# Antibody contacts on the helical face and N-terminus of Alba

The surface this antibody Fv covers on Alba, a DNA/RNA-binding protein from Thermoproteota, centres on a helix with exposed hydrophobic side chains and an acidic residue near each end. Beside it lie a short strand, a lysine-bearing loop and a glutamate-rich N-terminal segment.

Alba sequence: MAVEENVVVIGKKPVTDYVLAAILLFNEGYDEVIIKGQGNNVSKAVDVYNALANRLQDGIELVDVKIDSVERGRRLVPVIEIKVRRKIV

Starting Fv: VH: QVQLVQSGAEVKKPGASVKVSCKGSGYYIFFRYIHWVRQAPGQRLEWIGEIYPLYDRIKYNQKFKGRVTLTVDISASTAYMELSSLRSEDTAVYYCARLLGTRGRNIWGQGTLVTVSS VL: DVVMTQSPLSLPVTPGEPASISCRSSQSLLMSNGNTYLNWYLQKPGQSPQLLIYGASNRASGVPDRFSGSGSGTDFTLKISRVEAEDVGVYYCMQTLQLPFTFGQGTKVEIK

Predicted starting complex, target first:
């Protein structure tokens, strides 16, 4: 359910696939998209945001970055959520 | 926006297979859950399965016991549902759809009638 | 599998009057995140189903405000405050909490 909303969960696919997923969400009328990375994908989530921002330039704005952790067993797994909004120009 | 256009009606004999196509606009099939649902005459809607290529996710309703296969041809922007070992009870209208819509968007294909008769 | 049960299965209505359709699930559709995983669909004659209500109570885009959904847990209600001729068809509830997604039997609404 949450995965099909305005959230792009970063996994093993190329950065470009996640960038395109975010762009397609904007084209479908979502005003905000969340790029979410966990564990080893935290840095990749930032790469996806940077690539998206570089491609769309002034057409988007960075709204919020949430840095958090979730417990998996006895370990804390880092989480990042990067919220991006489409600008009306 | 995304439109889902399905292949035409099919008439099959018991024991045969059918493959229904569902074409989406552009490459949206790769980036979306596509659900398959059927409706036999006078019966309730029945979920068959789902496919989401971006996340390598394919799930099936166990009722079909491996008779259904969901695939996607990304270059053709087309999802497929293949149902094998057809029985008369498989006679139904088959839909592809995007069932999850927290923004309230409703995207269903037009339906494909599959008739299985001796 | 979660069993979805609708009532009534047939609902003749007079235009301008209210209508109410009940849906019951065999287990709670409320998740710990506070969301309820229950949708309502209308299938008009000769058409594909269309989404009316998602999350038990949220109207889908373009759905008239005479349609409202309520309920939590296992008991859900779809209400039409004033039935119009265009509202005829079969109404289905569907749970999206767990696979396989399951539908109710349908409620046929028709003008009497």
């Amino acid at each position: 359910m949450a995965v099909e909303e305005n959230v792009v969960v970063i996994g093993k696919k190329p950065v470009t696939d996640y960038v395109l997923a975010a762009i397609l969400l904007f084209n479908e009328g979502y005003d905000e998209v969340i790029i979410k990375g966990q564990g080893n994908n935290v840095s990749k989530a930032v790469d996806v945001y940077n690539a998206l921002a570089n491609r769309l330039q002034d057409g988007i704005e960075l709204v919020d970055v949430k840095i958090d952790s979730v417990e998996r067993g006895r370990r804390l797994v880092p989480v990042i959520e990067i919220k991006v909004r489409r600008k009306i120009v | 926006q995304v439109q889902l256009v399905q292949s035409g009606a099919e008439v099959k004999k018991p024991g045969a297979s059918v493959k229904v196509s569902c074409k989406g606009s552009g490459y949206y099939i790769f980036f979306r859950y596509i659900h398959w649902v059927r409706q036999a005459p006078g019966q309730r809607l029945e979920w068959i399965g789902e496919i989401y290529p971006l996340y390598d996710r394919i799930k099936y309703n166990q009722k079909f016991k491996g008779r259904v296969t969901l695939t996607v041809d990304i270059s053709a922007s087309t999802a497929y549902m293949e149902l094998s070992s057809l029985r008369s009870e498989d006679t139904a209208v088959y839909y592809c759809a995007r069932l999850l819509g927290t923004r309230g968007r409703n995207i269903w294909g037009q339906g494909t009638l599959v008739t299985v008769s001796s | 599998d979660v069993v979805m049960t609708q009532s009534p299965l047939s609902l003749p209505v007079t235009p301008g009057e209210p209508a109410s359709i009940s849906c019951r699930s065999s287990q709670s559709l409320l998740m710990s995140n506070g969301n309820t995983y229950l949708n309502w669909y209308l299938q008009k004659p000769g058409q594909s189903p269309q989404l009316l209500i998602y999350g038990a109570s949220n109207r889908a885009s373009g759905v008239p405000d005479r349609f409202s959904g309520s309920g939590s847990g296992t008991d859900f209600t779809l209400k039409i405050s004033r039935v119009e001729a265009e509202d005829v068809g079969v109404y289905y509830c569907m749970q999206t909490l767990q696979l396989p997604f399951t539908f109710g039997q349908g409620t046929k609404v028709e003008i009497k």

All structures here are predicted, and every shift in binding is computed from them rather than measured. Numbering runs sequentially along each chain. Antibody residues carry the prefix VH or VL, and residues without a prefix belong to Alba.

## The VH loops along the helix and lysine loop

The first mutant combines VH Y55F, D56Q and T102A with VL Y37M, and is predicted to bind about as tightly as the start. VH Phe55 gives up a hydrogen bond to the Val9 backbone but lies against Val8, Val9 and Tyr18. VH Gln56 loses the salt bridges to Lys12 and Lys13, while VH Ala102 settles against Tyr30 and VL Met37 reaches Glu4. Gains may offset losses, and the start remains the current lead.

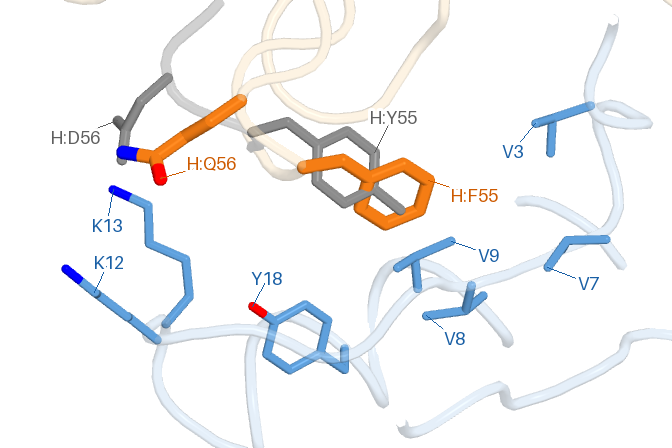
VH Y55F and D56Q near Alba Val8, Val9, Lys12, Lys13 and Tyr18, with old side chains gray, new ones orange and target residues blue. These views use one predicted model apiece and draw its polar contacts as dashes; some don't hold up in repeat predictions, and the text doesn't count them.

VH Y28F, R32K, Y55A and L100D together also leave predicted binding essentially unchanged. VH Lys32 preserves the salt bridge to Glu28, VH Phe28 makes no lasting contact, and VH Ala55 still touches Val9 without the hydrogen bond. VH Asp100 gains a hydrogen bond to Tyr30 but brings its negative charge close to Glu5, which may cancel the benefit.

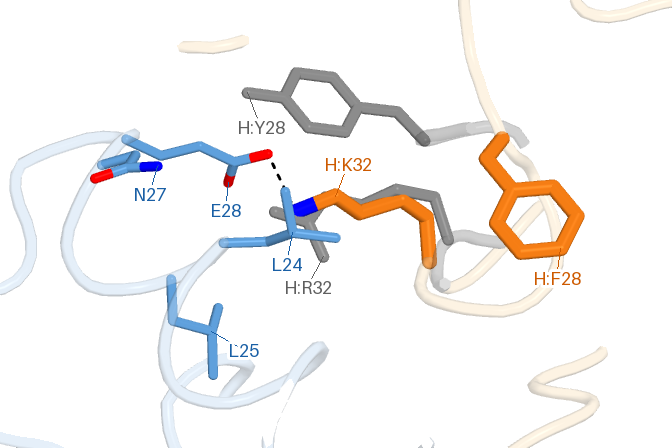
VH R32K and Y28F beside Alba Leu24, Leu25, Asn27 and Glu28.

With VH F30L, in CDR-H1, predicted binding holds level. The phenylalanine rests against Asp17, whereas the leucine has no stable partner. A nonpolar ring against a charged residue probably contributes little.

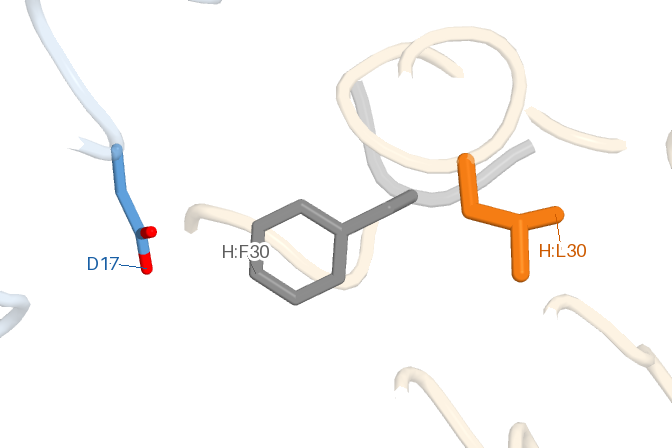
VH F30L beside Alba Asp17.

The neighbouring change, VH F31N, gives a mutant predicted to bind more weakly. VH Phe31 spans Asp17, Leu20, Ala21 and Leu24 on the helix. The mutant cannot be placed reliably, but a small polar amide is plausibly poor cover for this largely hydrophobic patch.

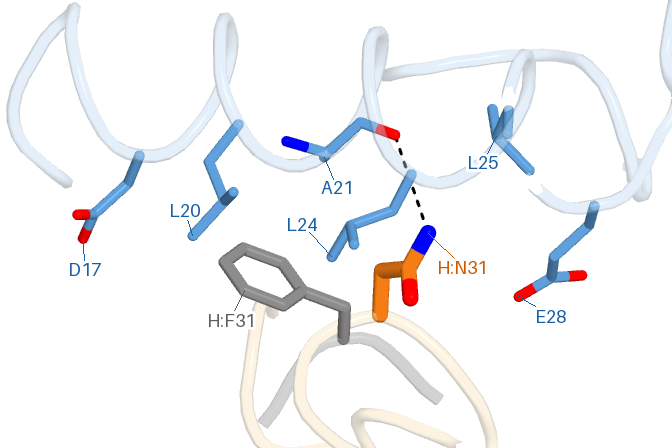
VH F31N at the Alba helix, including Asp17, Leu20, Ala21 and Leu24.

The CDR-H2 mutant VH D56T is predicted to bind far more weakly. The aspartate pairs with Lys12 and Lys13, and with threonine no dependable binding geometry emerges. Lost charge is unlikely to be the whole explanation, since glutamine is tolerated in the first mutant. The accompanying changes there may compensate, or branched threonine may fit this loop poorly.

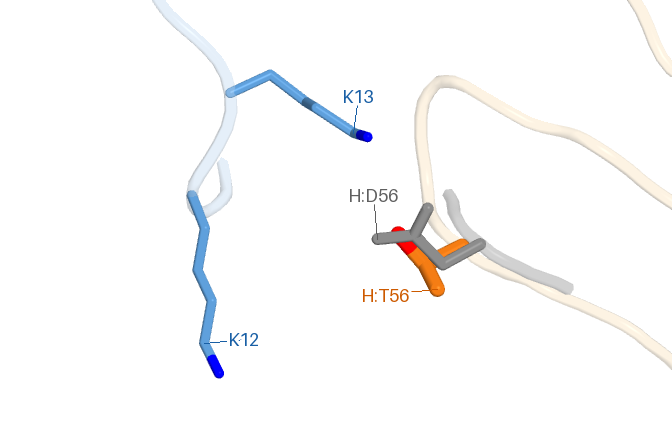
VH D56T with Alba Lys12 and Lys13.

Combining VH Y27L, D56G, R98K and L100I likewise makes predicted binding much weaker. In the current lead, VH Tyr27 covers Leu20 and Leu24 and VH Asp56 engages the lysines, while VH Arg98 and VH Leu100 lack persistent contacts. Removing the aspartate is a reasonable suspect, but the mutant's placement is uncertain and the changes cannot be separated.

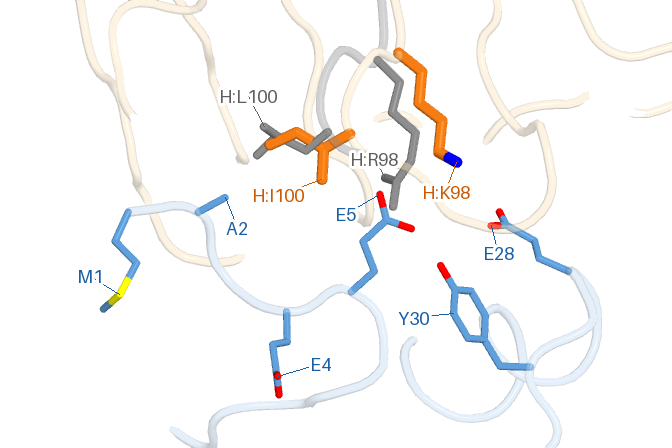
VH L100I and R98K near Alba Glu4, Glu5, Glu28 and Tyr30.

VH F31Y makes no appreciable difference to predicted binding. Tyrosine covers Asp17, Leu20, Ala21 and Leu24 just as phenylalanine does. Set beside the asparagine result, this suggests that the ring matters and the hydroxyl adds little. The start is still the current lead.

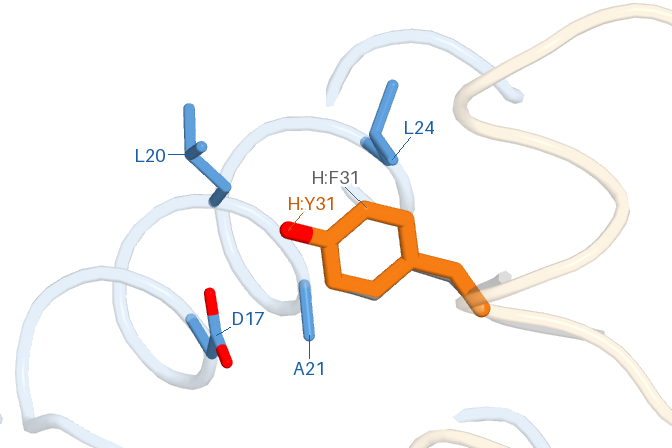
VH F31Y against Alba Asp17, Leu20, Ala21 and Leu24.

## The end of the helix and the N-terminal glutamates

The VH R32F mutant is predicted to bind more tightly and becomes the current lead. This CDR-H1 position trades a salt bridge with Glu28 for packing against the same residue, and VH Leu100 gains contact with Val3. An exposed salt bridge competes with water, so a ring that buries surface may be worth more here than arginine or lysine.

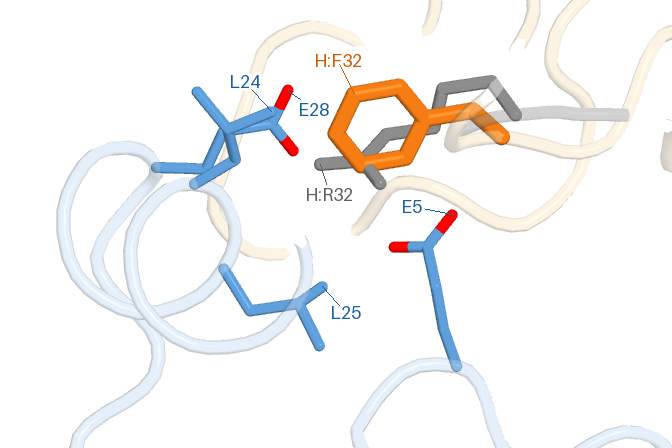
VH R32F among Alba Glu5, Leu24, Leu25 and Glu28.

Adding VL Y37D, in CDR-L1, weakens predicted binding. In the current lead, VL Tyr37 now lies against Ala2 and hydrogen-bonds to Glu4. Aspartate keeps neither contact, and VH Leu100 leaves Val3. The new side chain is probably too short, and the nearby glutamates may repel it.

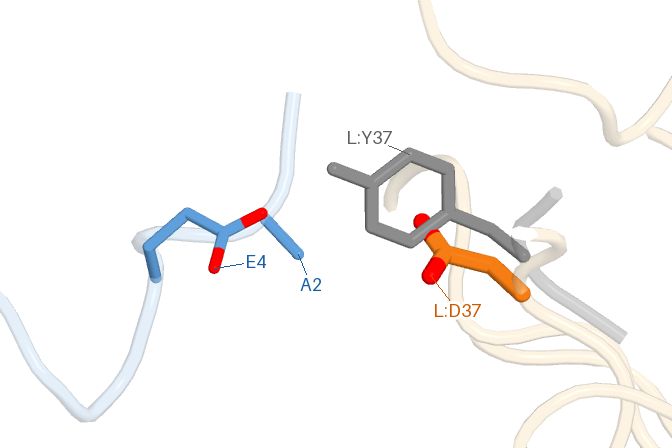
VL Y37D with Alba Ala2 and Glu4.

The CDR-H3 mutant VH R98K is predicted to bind much like the current lead and is not carried forward. VH Arg98 now bridges both Glu5 and Glu28, whereas lysine reaches only Glu28. Hydrogen bonds from VL Tyr37 to Glu4 and from VL Leu97 to Ala2 also disappear. The contacts do not explain why these losses cost so little.

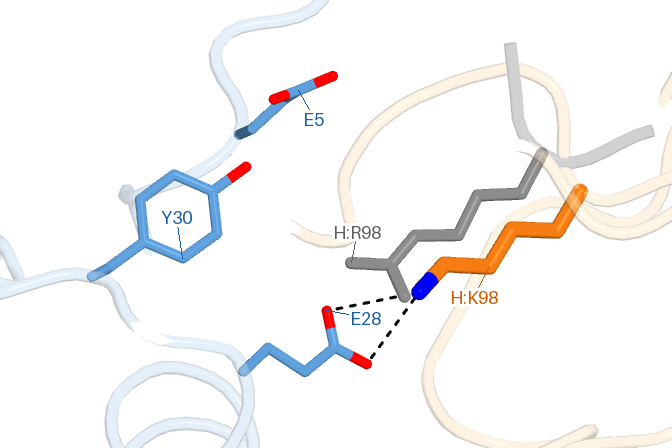
VH R98K near Alba Glu5, Glu28 and Tyr30.

VH Y28L, in CDR-H1, tightens predicted binding and joins VH R32F in the current lead. Tyrosine sits against Leu24, which leucine only grazes, so the local contact does not account for the gain. The loops may instead seat differently: VH Phe32 reaches Glu5, VH Leu54 forms a backbone hydrogen bond with Tyr18, and VH Tyr55 meets Ile10. Packing against Asp17 and the hydrogen bond to Val9 are lost in exchange.

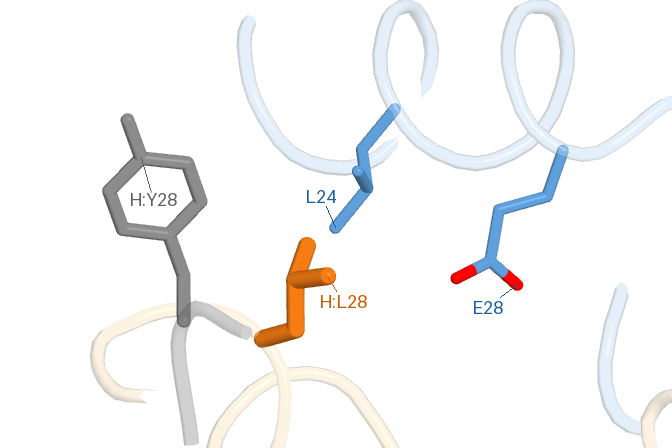
VH Y28L beside Alba Leu24 and Glu28.

## The strand and the flanks of the helix

With VH Y55E, in CDR-H2, the Fv is predicted to bind more weakly. Tyrosine lies along Val9, Ile10 and Gly11, but glutamate touches only Val9. The hydrogen bond from VH Leu54 to Tyr18 also goes, although packing against Asp17 returns. Since alanine is tolerated here in an earlier combination, a charge beside the hydrophobic strand may matter as much as the missing ring.

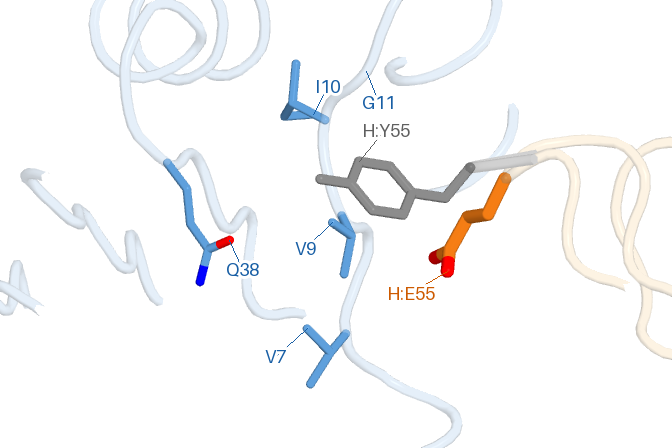
VH Y55E along Alba Val7, Val9, Ile10 and Gly11.

A mutant joining VH Y55E and R105F to VL N35K and L97F is predicted to bind far more weakly. Besides the strand contact, it alters VH Arg105, which hydrogen-bonds to Tyr30 and the Glu28 backbone, and VL Asn35, which hydrogen-bonds to Glu4. It also replaces VL Leu97, whose backbone pairs with that of Ala2. No trustworthy complex results, so the combined loss of polar contacts is only a likely cause.

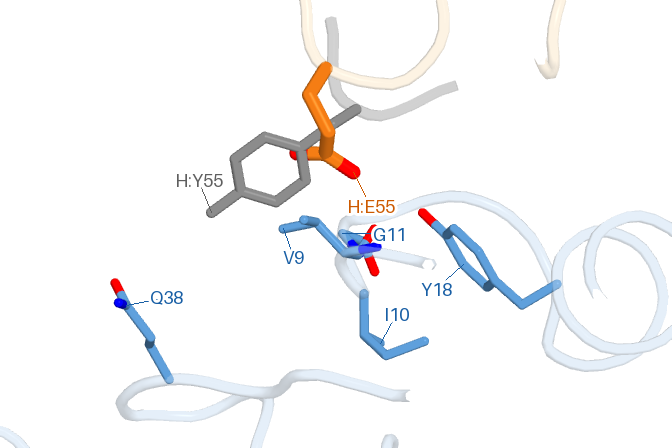
VH Y55E near Alba Val9, Ile10, Gly11 and Tyr18.

A mutant joining VH Y55E to VH F30K, T102M and R105K is predicted to bind more tightly, and all four changes enter the current lead. VH Lys30 forms a salt bridge with Asp17, where the phenylalanine had no stable contact, and VH Phe31 returns to Asp17 as well. VH Glu55 again touches only Val9, and VH Met102 brushes Tyr30 as threonine did. VH Lys105 keeps the bond to the Glu28 backbone but lets go of Tyr30. The new salt bridge is an attractive explanation, though no mutant isolates it, and the gain may come despite the glutamate.

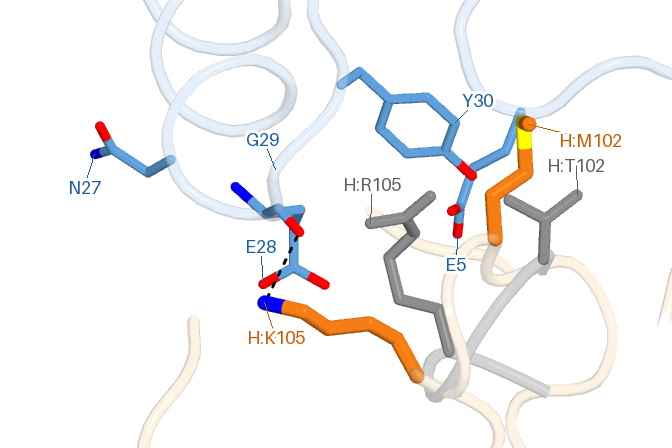
VH R105K and T102M near Alba Glu5, Glu28, Gly29 and Tyr30.

## CDR-H3 and CDR-L1 at the acidic patch

Predicted binding falls sharply with VH P53Q, R98H, G101R and R103K. In the current lead, VH Pro53 makes a backbone hydrogen bond to Lys13, VH Arg98 pairs with Glu5 and Glu28, and VH Arg103 pairs with Asp31. VH Gly101 skims Glu5 and Tyr30. The mutant has no well-defined position on Alba. Replacing proline and glycine could reshape both loops, and a mostly neutral histidine would pair poorly with glutamates, but no single change can be blamed.

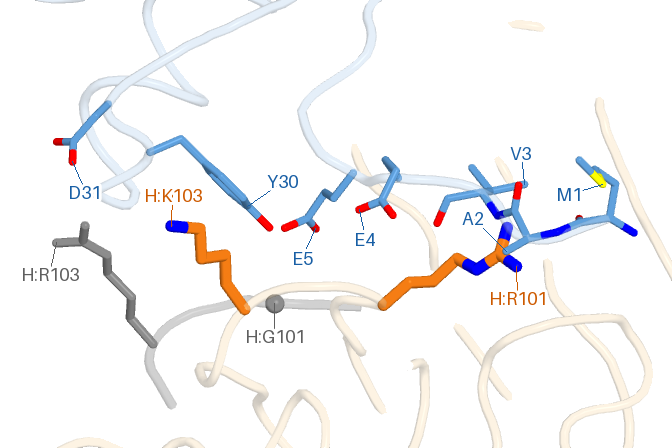
VH R103K and G101R, with the mutant laid onto the earlier design's pose, near Alba Glu4, Glu5, Tyr30 and Asp31.

On its own, VL N35K yields an Fv predicted to bind more weakly. Asparagine hydrogen-bonds to Glu4, which lysine hardly reaches despite its opposite charge. VH Arg98 also loses its salt bridge to Glu5. This site seems to reward a well-placed short polar group more than added charge.

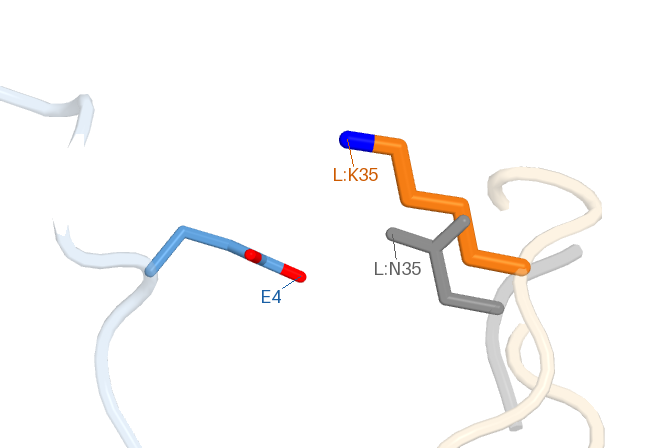
VL N35K beside Alba Glu4.

The nearby VL Y37K mutant is predicted to bind far more weakly. Lysine does form a salt bridge with Glu4, but it gives up the tyrosine's hydrogen bond and its packing against Ala2 and Glu4. The links from VL Asn35 to Glu4 and from VH Arg98 to Glu5 break too. Both charges fare poorly here while methionine is tolerated in an early combination, which suggests a need for uncharged bulk.

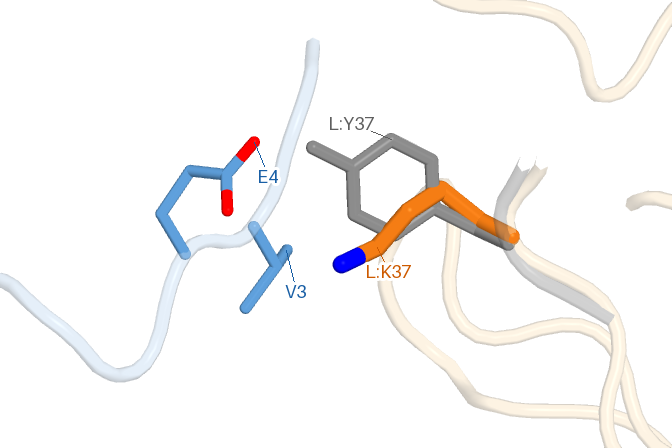
VL Y37K near Alba Val3 and Glu4, with the old binder laid onto the new pose.

VH K105F, in CDR-H3, greatly weakens predicted binding. Lysine hydrogen-bonds to the Glu28 backbone, whereas phenylalanine finds no lasting contact. Although VH Arg103 takes over that bond, VH Arg98 and VH Leu100 lose Glu5, and VH Tyr33 leaves Val3. A positively charged donor at VH position 105, either arginine or lysine, probably helps hold the loop against this acidic surface.

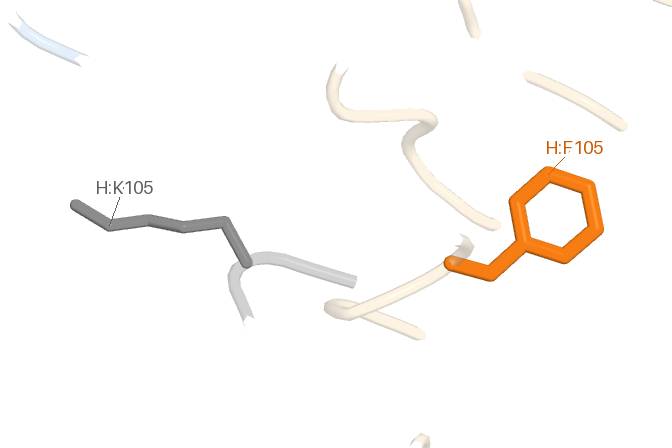
VH K105F with the old binder laid onto the new pose and no Alba residue close enough to be drawn.

## What the Alba surface favors

The best design in the series carries VH Y28L, F30K, R32F, Y55E, T102M and R105K, with VL unchanged. It is predicted to bind far more tightly than the start, and its modelled interface is confident.

Final Fv: VH: QVQLVQSGAEVKKPGASVKVSCKGSGYLIKFFYIHWVRQAPGQRLEWIGEIYPLEDRIKYNQKFKGRVTLTVDISASTAYMELSSLRSEDTAVYYCARLLGMRGKNIWGQGTLVTVSS VL: DVVMTQSPLSLPVTPGEPASISCRSSQSLLMSNGNTYLNWYLQKPGQSPQLLIYGASNRASGVPDRFSGSGSGTDFTLKISRVEAEDVGVYYCMQTLQLPFTFGQGTKVEIK

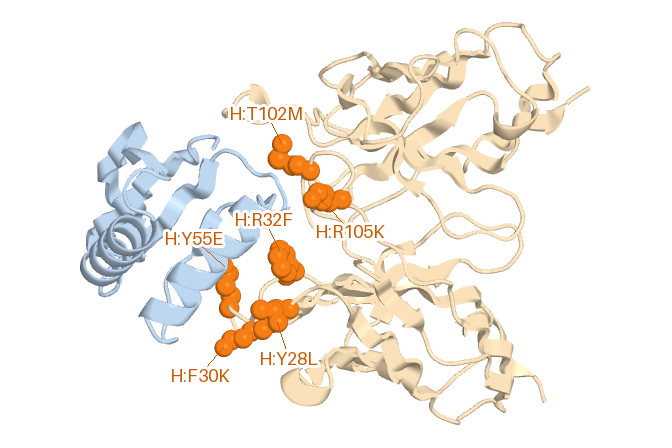
The whole final complex, with Alba pale blue, the Fv pale orange and side chains that differ from the start as orange spheres.

Along the helix, the predictions favor an aromatic ring at VH 31 over Leu20, Ala21 and Leu24, phenylalanine at VH 32 against Leu24 and Glu28, and leucine rather than tyrosine at VH 28. Around this core they favor complementary charges: VH Asp56 for Lys13, arginine or lysine at VH 98 for Glu28, and either of these at VH 105 for the Glu28 backbone. VH Lys30 facing Asp17 and VH Arg103 facing Asp31 fit the pattern, though neither is tested alone. At the N-terminus, the preferred partners for Glu4 are the neutral hydrogen-bonding residues VL Asn35 and VL Tyr37.

The predictions argue against asparagine at VH 31, threonine at VH 56, phenylalanine at VH 105, lysine at VL 35 and either charge at VL 37. Glutamate at VH 55 is also unfavorable by itself, despite its place in the best design. Opposite charge appears to suit this surface only where it preserves the surrounding packing and hydrogen bonds.